# Substitutions in a nanobody against ferredoxin-thioredoxin reductase

The target was the catalytic chain of ferredoxin-thioredoxin reductase from Sargassaceae.

Target sequence: MTLKKSESFYDCIKAMQQFAETYAKQTNTFFSLDPSITSIIITGLATYKDRYKVPLCPCRNYHNEEAEIELNYWICPCISMRERKECHCKLFVQPTESYASKSQKISLDTIYKNL

Starting nanobody, numbered sequentially along the chain: EVQLLESGGGLVQPGGSLRLSCAASGFIFSLYAMSWVRQAPGKGPEWVSGIDQFLGETYYADSVQGRFTISRDNSKNTLYLQMNSLRAEDTAVYYCARNKPLEFEDPEGRLNYLSRGQGTLVTVSS

A model of the two together, with the target as the first chain:
């Protein structure tokens, strides 16, 4: 590991990895064929969770993060994923999509290699 | 295909200003940390500045702190460097670089970028 981060950040990585695997299984969705995408999105979720205590979607631009947290639209799993199984970050991919893998697992080692 | 296209370089007098731009395509710009790296004639590459993609935090080499400002506009897939109070030692080819999410925060990781553009020449001379 080439980067120095707080222990709480790495706890958040582990929490988001476990959440992503659990939620993919529950919703019958899969990770991307490109594990670097999955790794980056999990890292983004962990970054927001460490900073704001909730995993805001890392693929959106926020003018005011605190206001978005109050609305609860964009805390992962965001409203489009909760209601329609549409994860625009491509963390959770429907099995009919061409870029869906057959995997609902991603190791911490894989995530750390893409940091 | 990843492309990073720098522009805005030129000849400027000491004390002057320039604004560099980097147009990005071929990857999801908002997912990557971005940086500026420069290489002066006859020298090795030097990391100048970086900006993360999640919190928008900015980082600067000591040699440019307070004079340069990095920014990004994810809606335009563009990275910027505002360069003020330019000095002769700022003369270099400036490259836009794409970094792994957190690697650029480590000084040794900053030059291990994933991709880099062709560069734009900045010459600071009387």
């Amino acid at each position: 590991m080439t980067l120095k981060k707080s222990e709480s950040f790495y706890d958040c990585i582990k929490a988001m990895q476990q959440f992503a695997e659990t939620y993919a299984k529950q919703t019958n969705t899969f990770f991307s064929l490109d594990p670097s995408i999955t790794s980056i999105i999990i890292t983004g979720l962990a970054t927001y969770k460490d900073r704001y205590k909730v995993p805001l979607c890392p693929c959106r631009n926020y003018h005011n993060e605190e206001a978005e947290i109050e609305l609860n639209y964009w805390i992962c799993p965001c409203i489009s994923m909760r209601e329609r199984k549409e994860c625009h970050c491509k963390l959770f991919v429907q099995p009919t999509e061409s870029y869906a893998s057959k995997s609902q697992k991603i190791s911490l080692d894989t995530i750390y290699k893409n940091l | 295909e990843v492309q990073l296209l720098e522009s805005g370089g030129g000849l400027v007098q000491p004390g002057g200003s320039l604004r560099l731009s980097c147009a990005a395509s071929g990857f999801i710009f908002s997912l990557y940390a971005m940086s500026w790296v420069r290489q002066a004639p006859g020298k090795g590459p030097e990391w100048v500045s970086g900006i993360d993609q999640f919190l928008g935090e900015t980082y600067y080499a000591d040699s440019v702190q307070g004079r340069f400002t990095i920014s990004r506009d994810n809606s335009k897939n563009t990275l910027y460097l505002q360069m003020n109070s330019l000095r002769a030692e700022d003369t270099a080819v400036y490259y836009c670089a794409r970094n792994k999410p957190l690697e650029f925060e480590d000084p040794e990781g900053r030059l291990n970028y994933l991709s880099r553009g062709q560069g734009t020449l900045v010459t600071v001379s009387s």

All structures and effects described here came from computation, and none was measured by experiment.

1. The first variant combined D52E, L102Y and Y113F. In the binder's CDR3, Leu102 lay against target Lys5, Phe9 and Leu115 and shared a backbone hydrogen bond with Leu115, while Asp52 and Tyr113 had no lasting contacts. With these substitutions introduced, binding was predicted to weaken. No reliable complex emerged to show which was responsible, and the starting nanobody remained the parent sequence.

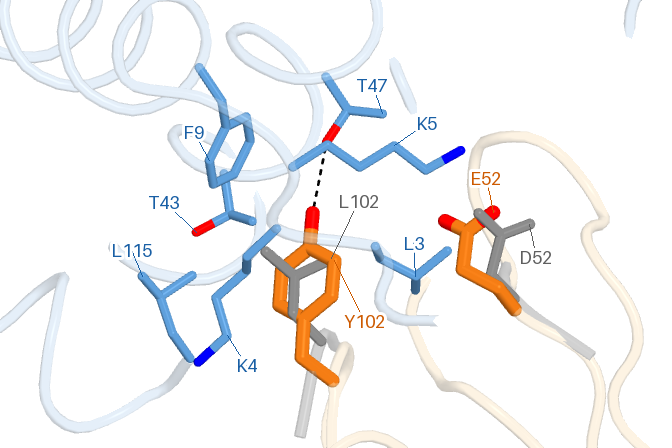
L102Y and D52E, with old side chains in gray, new ones in orange and target residues, including Lys5, Phe9 and Leu115, in blue. In every panel, a dashed line is a polar contact in that particular model; only those that persist from model to model count as bonds in the text.

2. Next, S30R was paired with L102Y. Binder Ser30, in CDR1, had no steady partner, and Leu102 touched target Lys5, Phe9 and Leu115. The modelled association was far stronger than in the parent sequence, and both substitutions were carried forward. Arg30 lay along target Pro58 and Cys59, hydrogen bonding to Tyr48, Asn61 and the backbone of Pro58 and Arg60. Tyr102 kept the contacts with target Lys5 and Phe9, added Thr43 and hydrogen bonded to Thr47. Arginine's reach and tyrosine's hydroxyl probably outweighed the loss of the backbone bonds from binder positions 102 and 103 to target Leu115, although their separate contributions were unresolved.

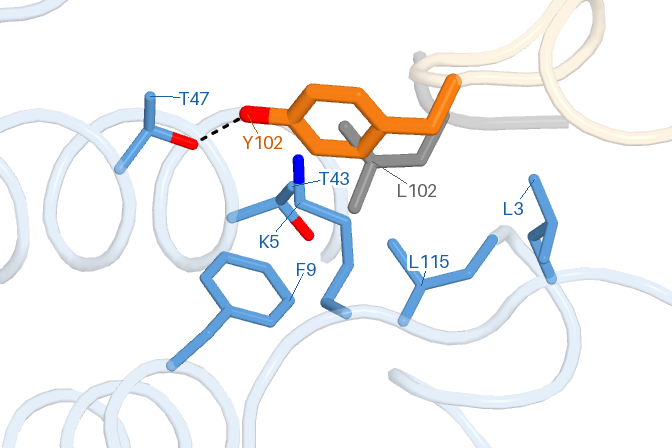
L102Y among target Lys5, Phe9, Thr43, Thr47 and Leu115.

3. E57D and P101A altered CDR2 and CDR3. In the new parent sequence, Glu57 made no persistent contact, whereas Pro101 rested on Ile40 and Thr43 of a target helix. The variant was predicted to underperform by a wide margin. Ala101 touched target Leu115 instead, and binder Leu31 lost Ile40. Arg30 gave up its bonds to target Tyr48 and Asn61 while gaining one to the Cys59 backbone. Such distant changes suggested that the rigid proline helped seat the whole binder.

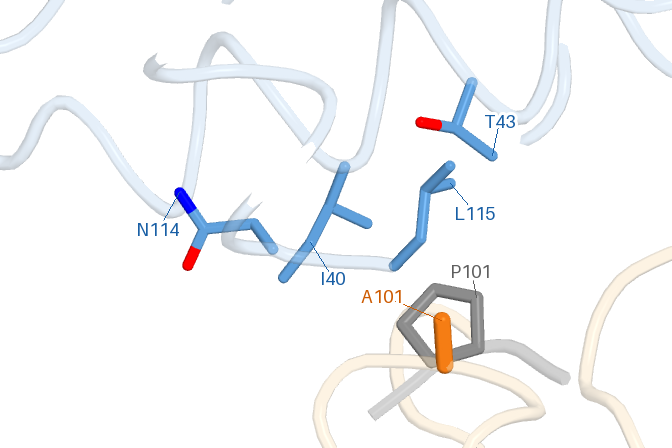
P101A with target Ile40, Thr43, Asn114 and Leu115.

4. L31H, K100R and D106N came together. Binder Leu31 had nestled against target Ile40, Ile41 and Cys59, Lys100 had touched Asn114, and Asp106 had hydrogen bonded to Thr2. Computed affinity came out far behind that of the parent sequence, and the binder could not be placed with confidence. A polar imidazole may have suited the two isoleucines poorly, but its effect was not isolated.

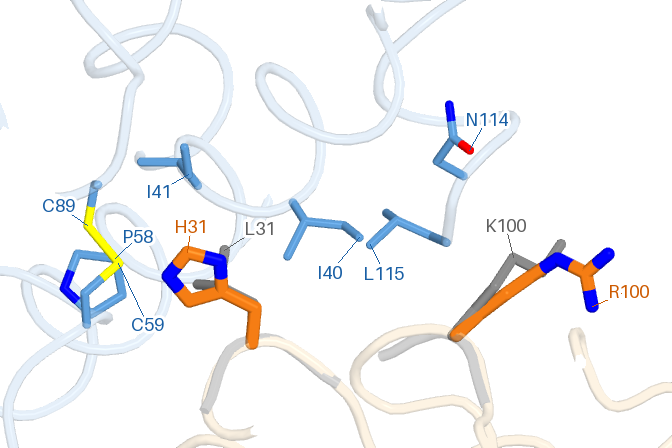
L31H and K100R laid onto the parent pose, near target Ile40, Ile41, Cys59 and Asn114.

5. This variant carried I28L and L55E. Binder Ile28 had no regular partner, while Leu55, in CDR2, leaned on target Thr47 and Arg51. The pair was predicted to be a strongly affinity-reducing change and gave no dependable structure. Although glutamate might seem a natural partner for arginine, leucine's nonpolar contact with this helix was perhaps worth more than an opposite charge.

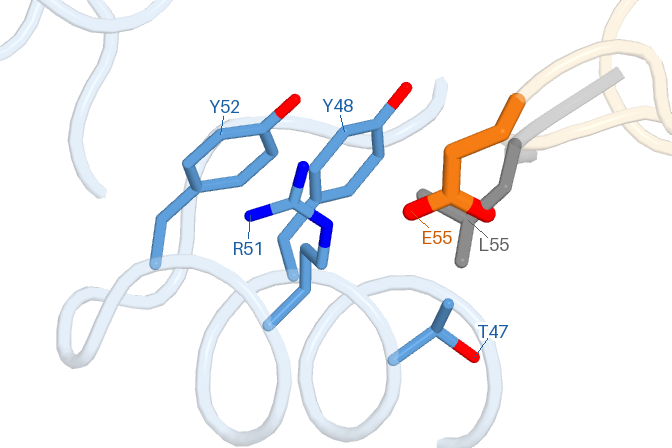
L55E laid onto the parent pose, beside target Thr47, Tyr48, Arg51 and Tyr52.

6. F54N and L55D changed neighbouring CDR2 residues. Binder Phe54 had covered target Thr43, Gly44, Thr47 and Pro58, its backbone hydrogen bonding to Tyr48, and Leu55 had met Thr47 and Arg51. With both introduced, binding was expected to weaken greatly. The binder's position was uncertain, but two small polar side chains would plausibly leave bare the shallow helix surface around target Gly44.

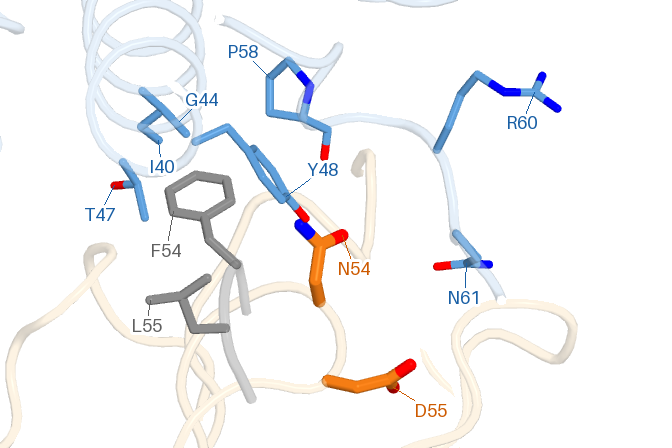
F54N and L55D overlaid on the parent pose, with target Gly44, Thr47, Tyr48 and Pro58.

7. L31F and L55I replaced two binder leucines, the first touching target Ile40, Ile41 and Cys59, the second Thr47 and Arg51. The predicted hold on the target was far weaker than in the parent sequence, with no well-defined complex. Both replacements were hydrophobic, so shape probably mattered at one or both sites: phenylalanine is bulkier than leucine, and isoleucine branches closer to the backbone.

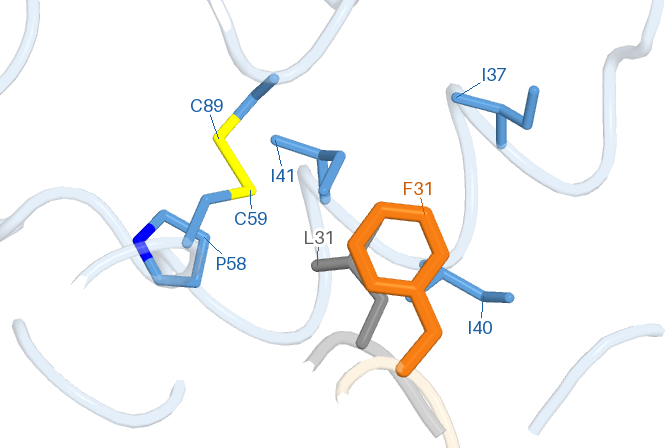
L31F among target Ile37, Ile40, Ile41 and Cys59.

8. I28P, R30Y and Y102S followed. Binder Ile28 lacked a stable contact, Arg30 bonded to target Tyr48, Asn61 and the loop backbone at Pro58 and Arg60, and Tyr102 met Lys5, Phe9, Thr43 and Thr47. In the calculations, the set greatly underperformed the parent sequence and yielded no trustworthy pose. Losing arginine's several hydrogen bond donors and the ring at 102 was a likely cause, though proline could also have distorted CDR1.

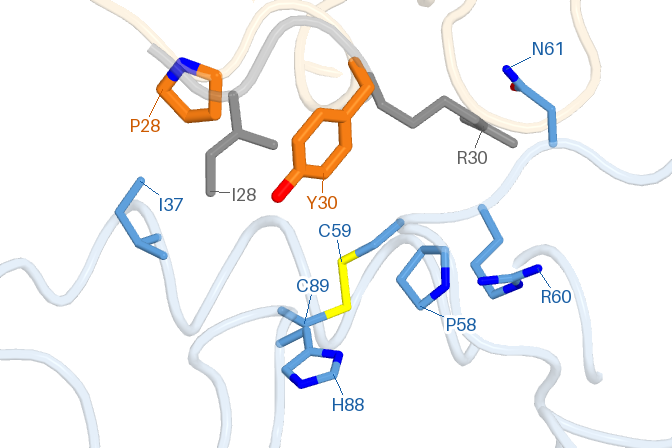
R30Y and I28P with target Pro58, Cys59, Arg60 and Asn61.

9. F54M and L55W returned to CDR2, where Phe54 lay over target Thr43, Gly44, Thr47 and Pro58, and Leu55 over Thr47 and Arg51. Predicted affinity came out behind the parent sequence. Met54 touched target Gly44, Tyr48 and Pro58 but lost both threonines and the backbone hydrogen bond, while Trp55 met Thr47, Tyr48 and Arg51. Elsewhere, despite some new contacts, binder Leu31 lost target Ile41 and Cys59, and framework Asn74 lost its bond to Asn61. These hydrophobic residues apparently preserved docking but fitted less well.

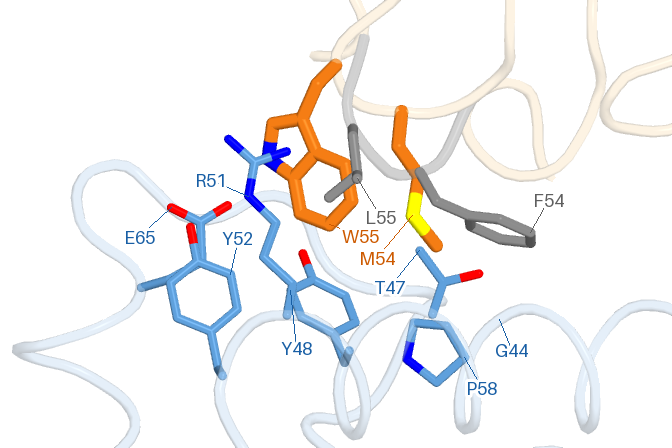
F54M and L55W against target Gly44, Thr47, Tyr48, Arg51 and Pro58.

10. L55I was combined with E105D. Binder Leu55 had contacted target Thr47 and Arg51, and Glu105, in CDR3, had formed a salt bridge with Lys5. Together they were computed to reduce affinity sharply, and no convincing pose was found. Aspartate keeps the charge but is one methylene shorter, so lost reach, altered branching at 55, or both could have been responsible.

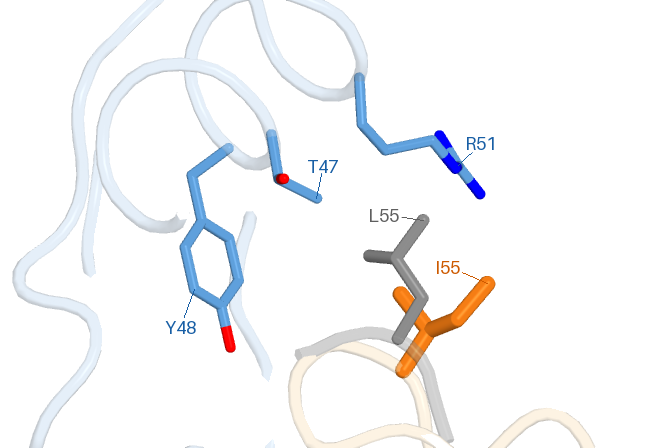
L55I superimposed on the parent pose, with target Thr47, Tyr48 and Arg51.

11. The next substitutions were R30Y, L31F and Y102Q. Binder Arg30 had engaged target Tyr48 and the Pro58 to Asn61 loop, Leu31 had touched Ile40, Ile41 and Cys59, and Tyr102 had spanned Lys5, Phe9, Thr43 and Thr47. With all three introduced, predicted binding weakened greatly. No reliable geometry was available to apportion the loss, which may have reflected disturbing CDR1 and CDR3 at once.

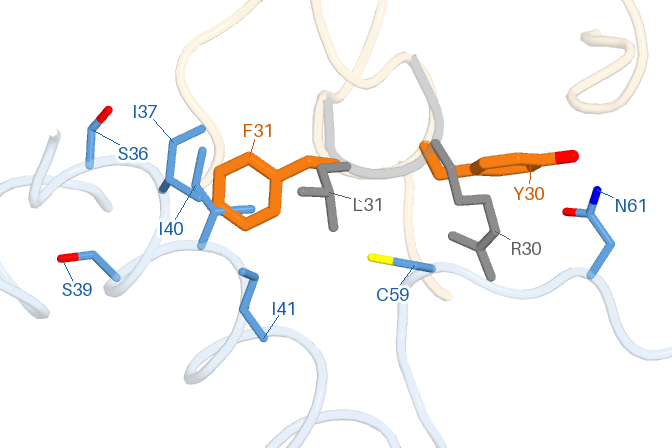
R30Y and L31F laid onto the parent pose, near target Ile40, Ile41, Cys59 and Asn61.

12. P101T and E105D both fell in CDR3, where Pro101 sat on target Ile40 and Thr43 and Glu105 paired with Lys5. The modelled association was weaker than in the parent sequence. Thr101 left the helix for target Leu115, as alanine had, and Asp105 lost the salt bridge and only grazed Lys4. Proline's ring and glutamate's length both seemed useful for keeping those contacts.

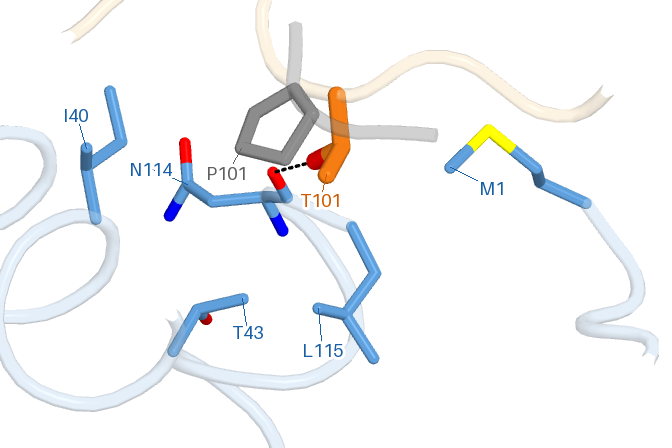
P101T with target Ile40, Thr43, Asn114 and Leu115.

13. E57D, D106L and G109R were made together. Binder Asp106 had touched and hydrogen bonded to target Thr2, while Glu57 and Gly109 had no consistent partners. The set was predicted to outperform the parent sequence, and all three were carried forward. Leu106 lay against target Thr2 and Leu3, and Arg109 met Met1 and hydrogen bonded to the Leu115 backbone. Asp57 remained uninvolved. The gain probably came from a better grip on the target's two chain ends, though no single substitution could be credited.

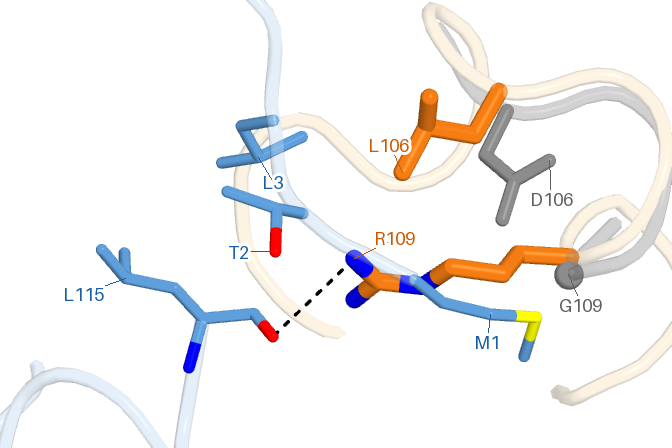
D106L and G109R with target Met1, Thr2, Leu3 and Leu115.

14. The updated parent sequence received R30Y, Y102E and L106Q. Its Arg30 bonded to target Tyr48, Asn61 and the Arg60 backbone, Tyr102 touched Leu3, Lys5 and Phe9 and bonded to Thr47, and Leu106 met Thr2 and Leu3. Computed affinity came out far behind, without a credible complex. Polar replacements probably suited target Leu3 and Phe9 poorly, and tyrosine could hardly have reproduced arginine's hydrogen bond network.

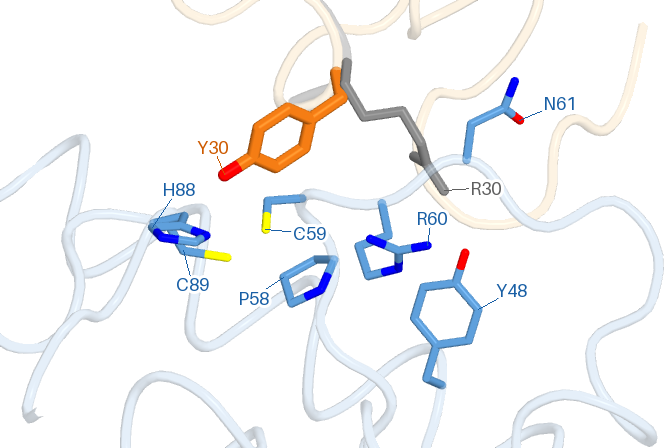
R30Y beside target Tyr48, Pro58, Cys59, Arg60 and Asn61.

15. Y102L, L106D and R109L all lay in CDR3. Binder Tyr102 had contacted target Leu3, Lys5, Phe9 and Thr47, Leu106 had covered Thr2 and Leu3, and Arg109 had linked Met1 and Leu115. The change was predicted to be strongly affinity-reducing. Leu102 shifted to target Lys4, Lys5 and Leu115, Asp106 found no steady partner, and Leu109 merely brushed Lys4. Keeping Arg30 was apparently not enough once CDR3 lost these contacts.

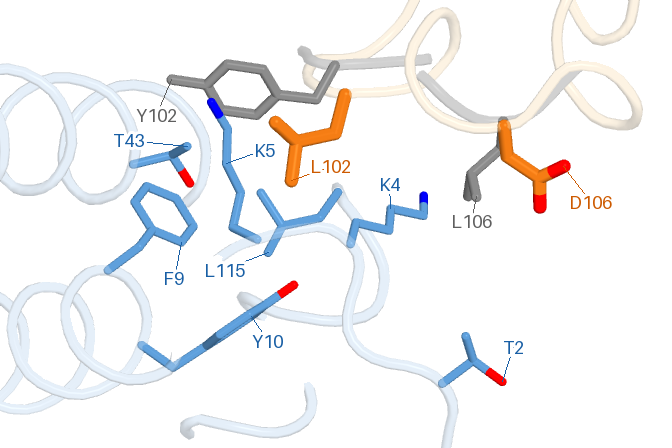
Y102L and L106D with target Thr2, Lys4, Lys5, Phe9 and Leu115.

16. R30L, K100Y and E105Q replaced three charged binder residues. Arg30 had bonded to target Tyr48, Asn61 and the Arg60 backbone, Lys100 had rested on Asn114, and Glu105 had paired with Lys5. With these introduced, binding was expected to weaken greatly, and the pose was unresolved. Leucine's side chain cannot hydrogen bond and glutamine cannot form a salt bridge, which offered a likely explanation, while the role of Tyr100 stayed unclear.

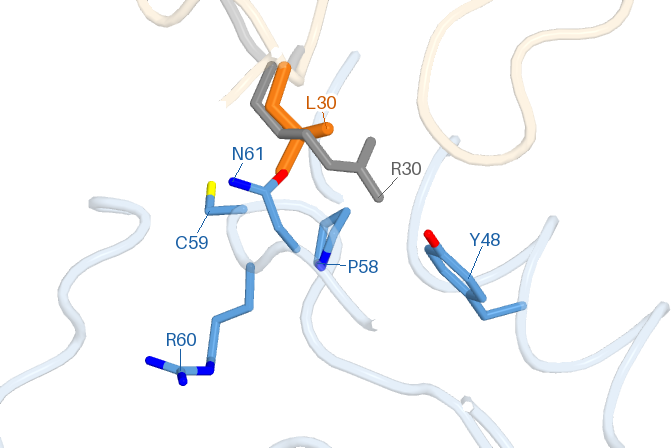
R30L overlaid on the parent pose, with target Tyr48, Pro58, Arg60 and Asn61.

17. Another variant combined P101A, L106D and Y113F. Binder Pro101 had lain on target Ile40 and Thr43 and Leu106 on Thr2 and Leu3, while Tyr113 made no lasting contact. The predicted association was weaker than in the parent sequence. Ala101 only skimmed target Thr43 and Leu115, Asp106 scarcely reached Thr2, and Phe113 stayed uninvolved. Lost nonpolar packing probably outweighed a regained contact between binder Tyr102 and target Thr43.

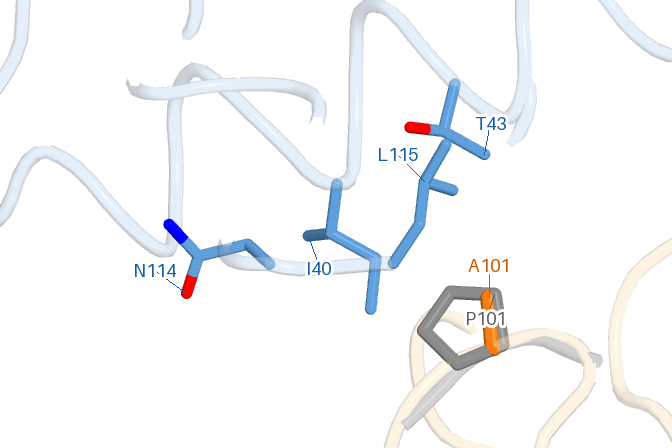
P101A near target Ile40, Thr43, Asn114 and Leu115.

The best design was variant 13, carrying S30R, E57D, L102Y, D106L and G109R. Its interface was modelled with confidence, and it was predicted to bind far better than the starting nanobody.

Final sequence: EVQLLESGGGLVQPGGSLRLSCAASGFIFRLYAMSWVRQAPGKGPEWVSGIDQFLGDTYYADSVQGRFTISRDNSKNTLYLQMNSLRAEDTAVYYCARNKPYEFELPERRLNYLSRGQGTLVTVSS

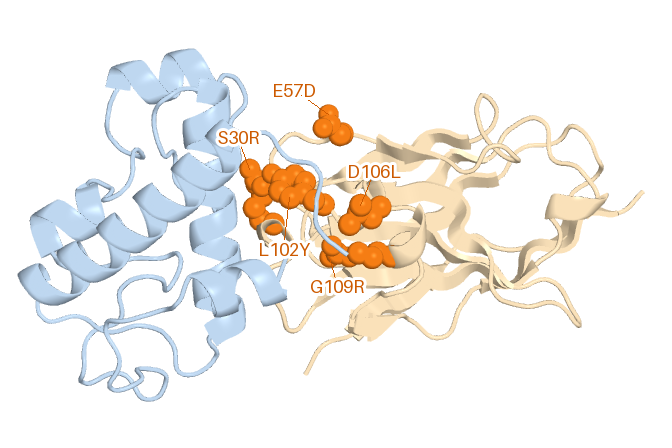
The final complex, with the target in pale blue, the binder in pale orange and side chains that differ from the start as orange spheres.

Taken together, the predictions favored a binder that covered the target helix from Ile40 to Arg51 with closely fitting nonpolar side chains: Leu31, Phe54, Leu55 and Pro101. They also favored a long hydrogen bond donor, Arg30, for target Tyr48 and the Pro58 to Asn61 loop, and an aromatic hydroxyl, Tyr102, to span Phe9 and Thr47, though that tyrosine was part of a gain only alongside Arg30. At the target's chain ends, the preferred binder residues were a glutamate at 105 long enough to reach Lys5, a hydrophobic leucine at 106 against Leu3, and an arginine at 109 joining Met1 and Leu115. The predictions disfavored variants that put polar or differently shaped residues at 31, 54 and 55, replaced Arg30, Pro101 or Tyr102, shortened or neutralized Glu105, or made Leu106 polar. Because substitutions always came in groups, each of these preferences remained an inference.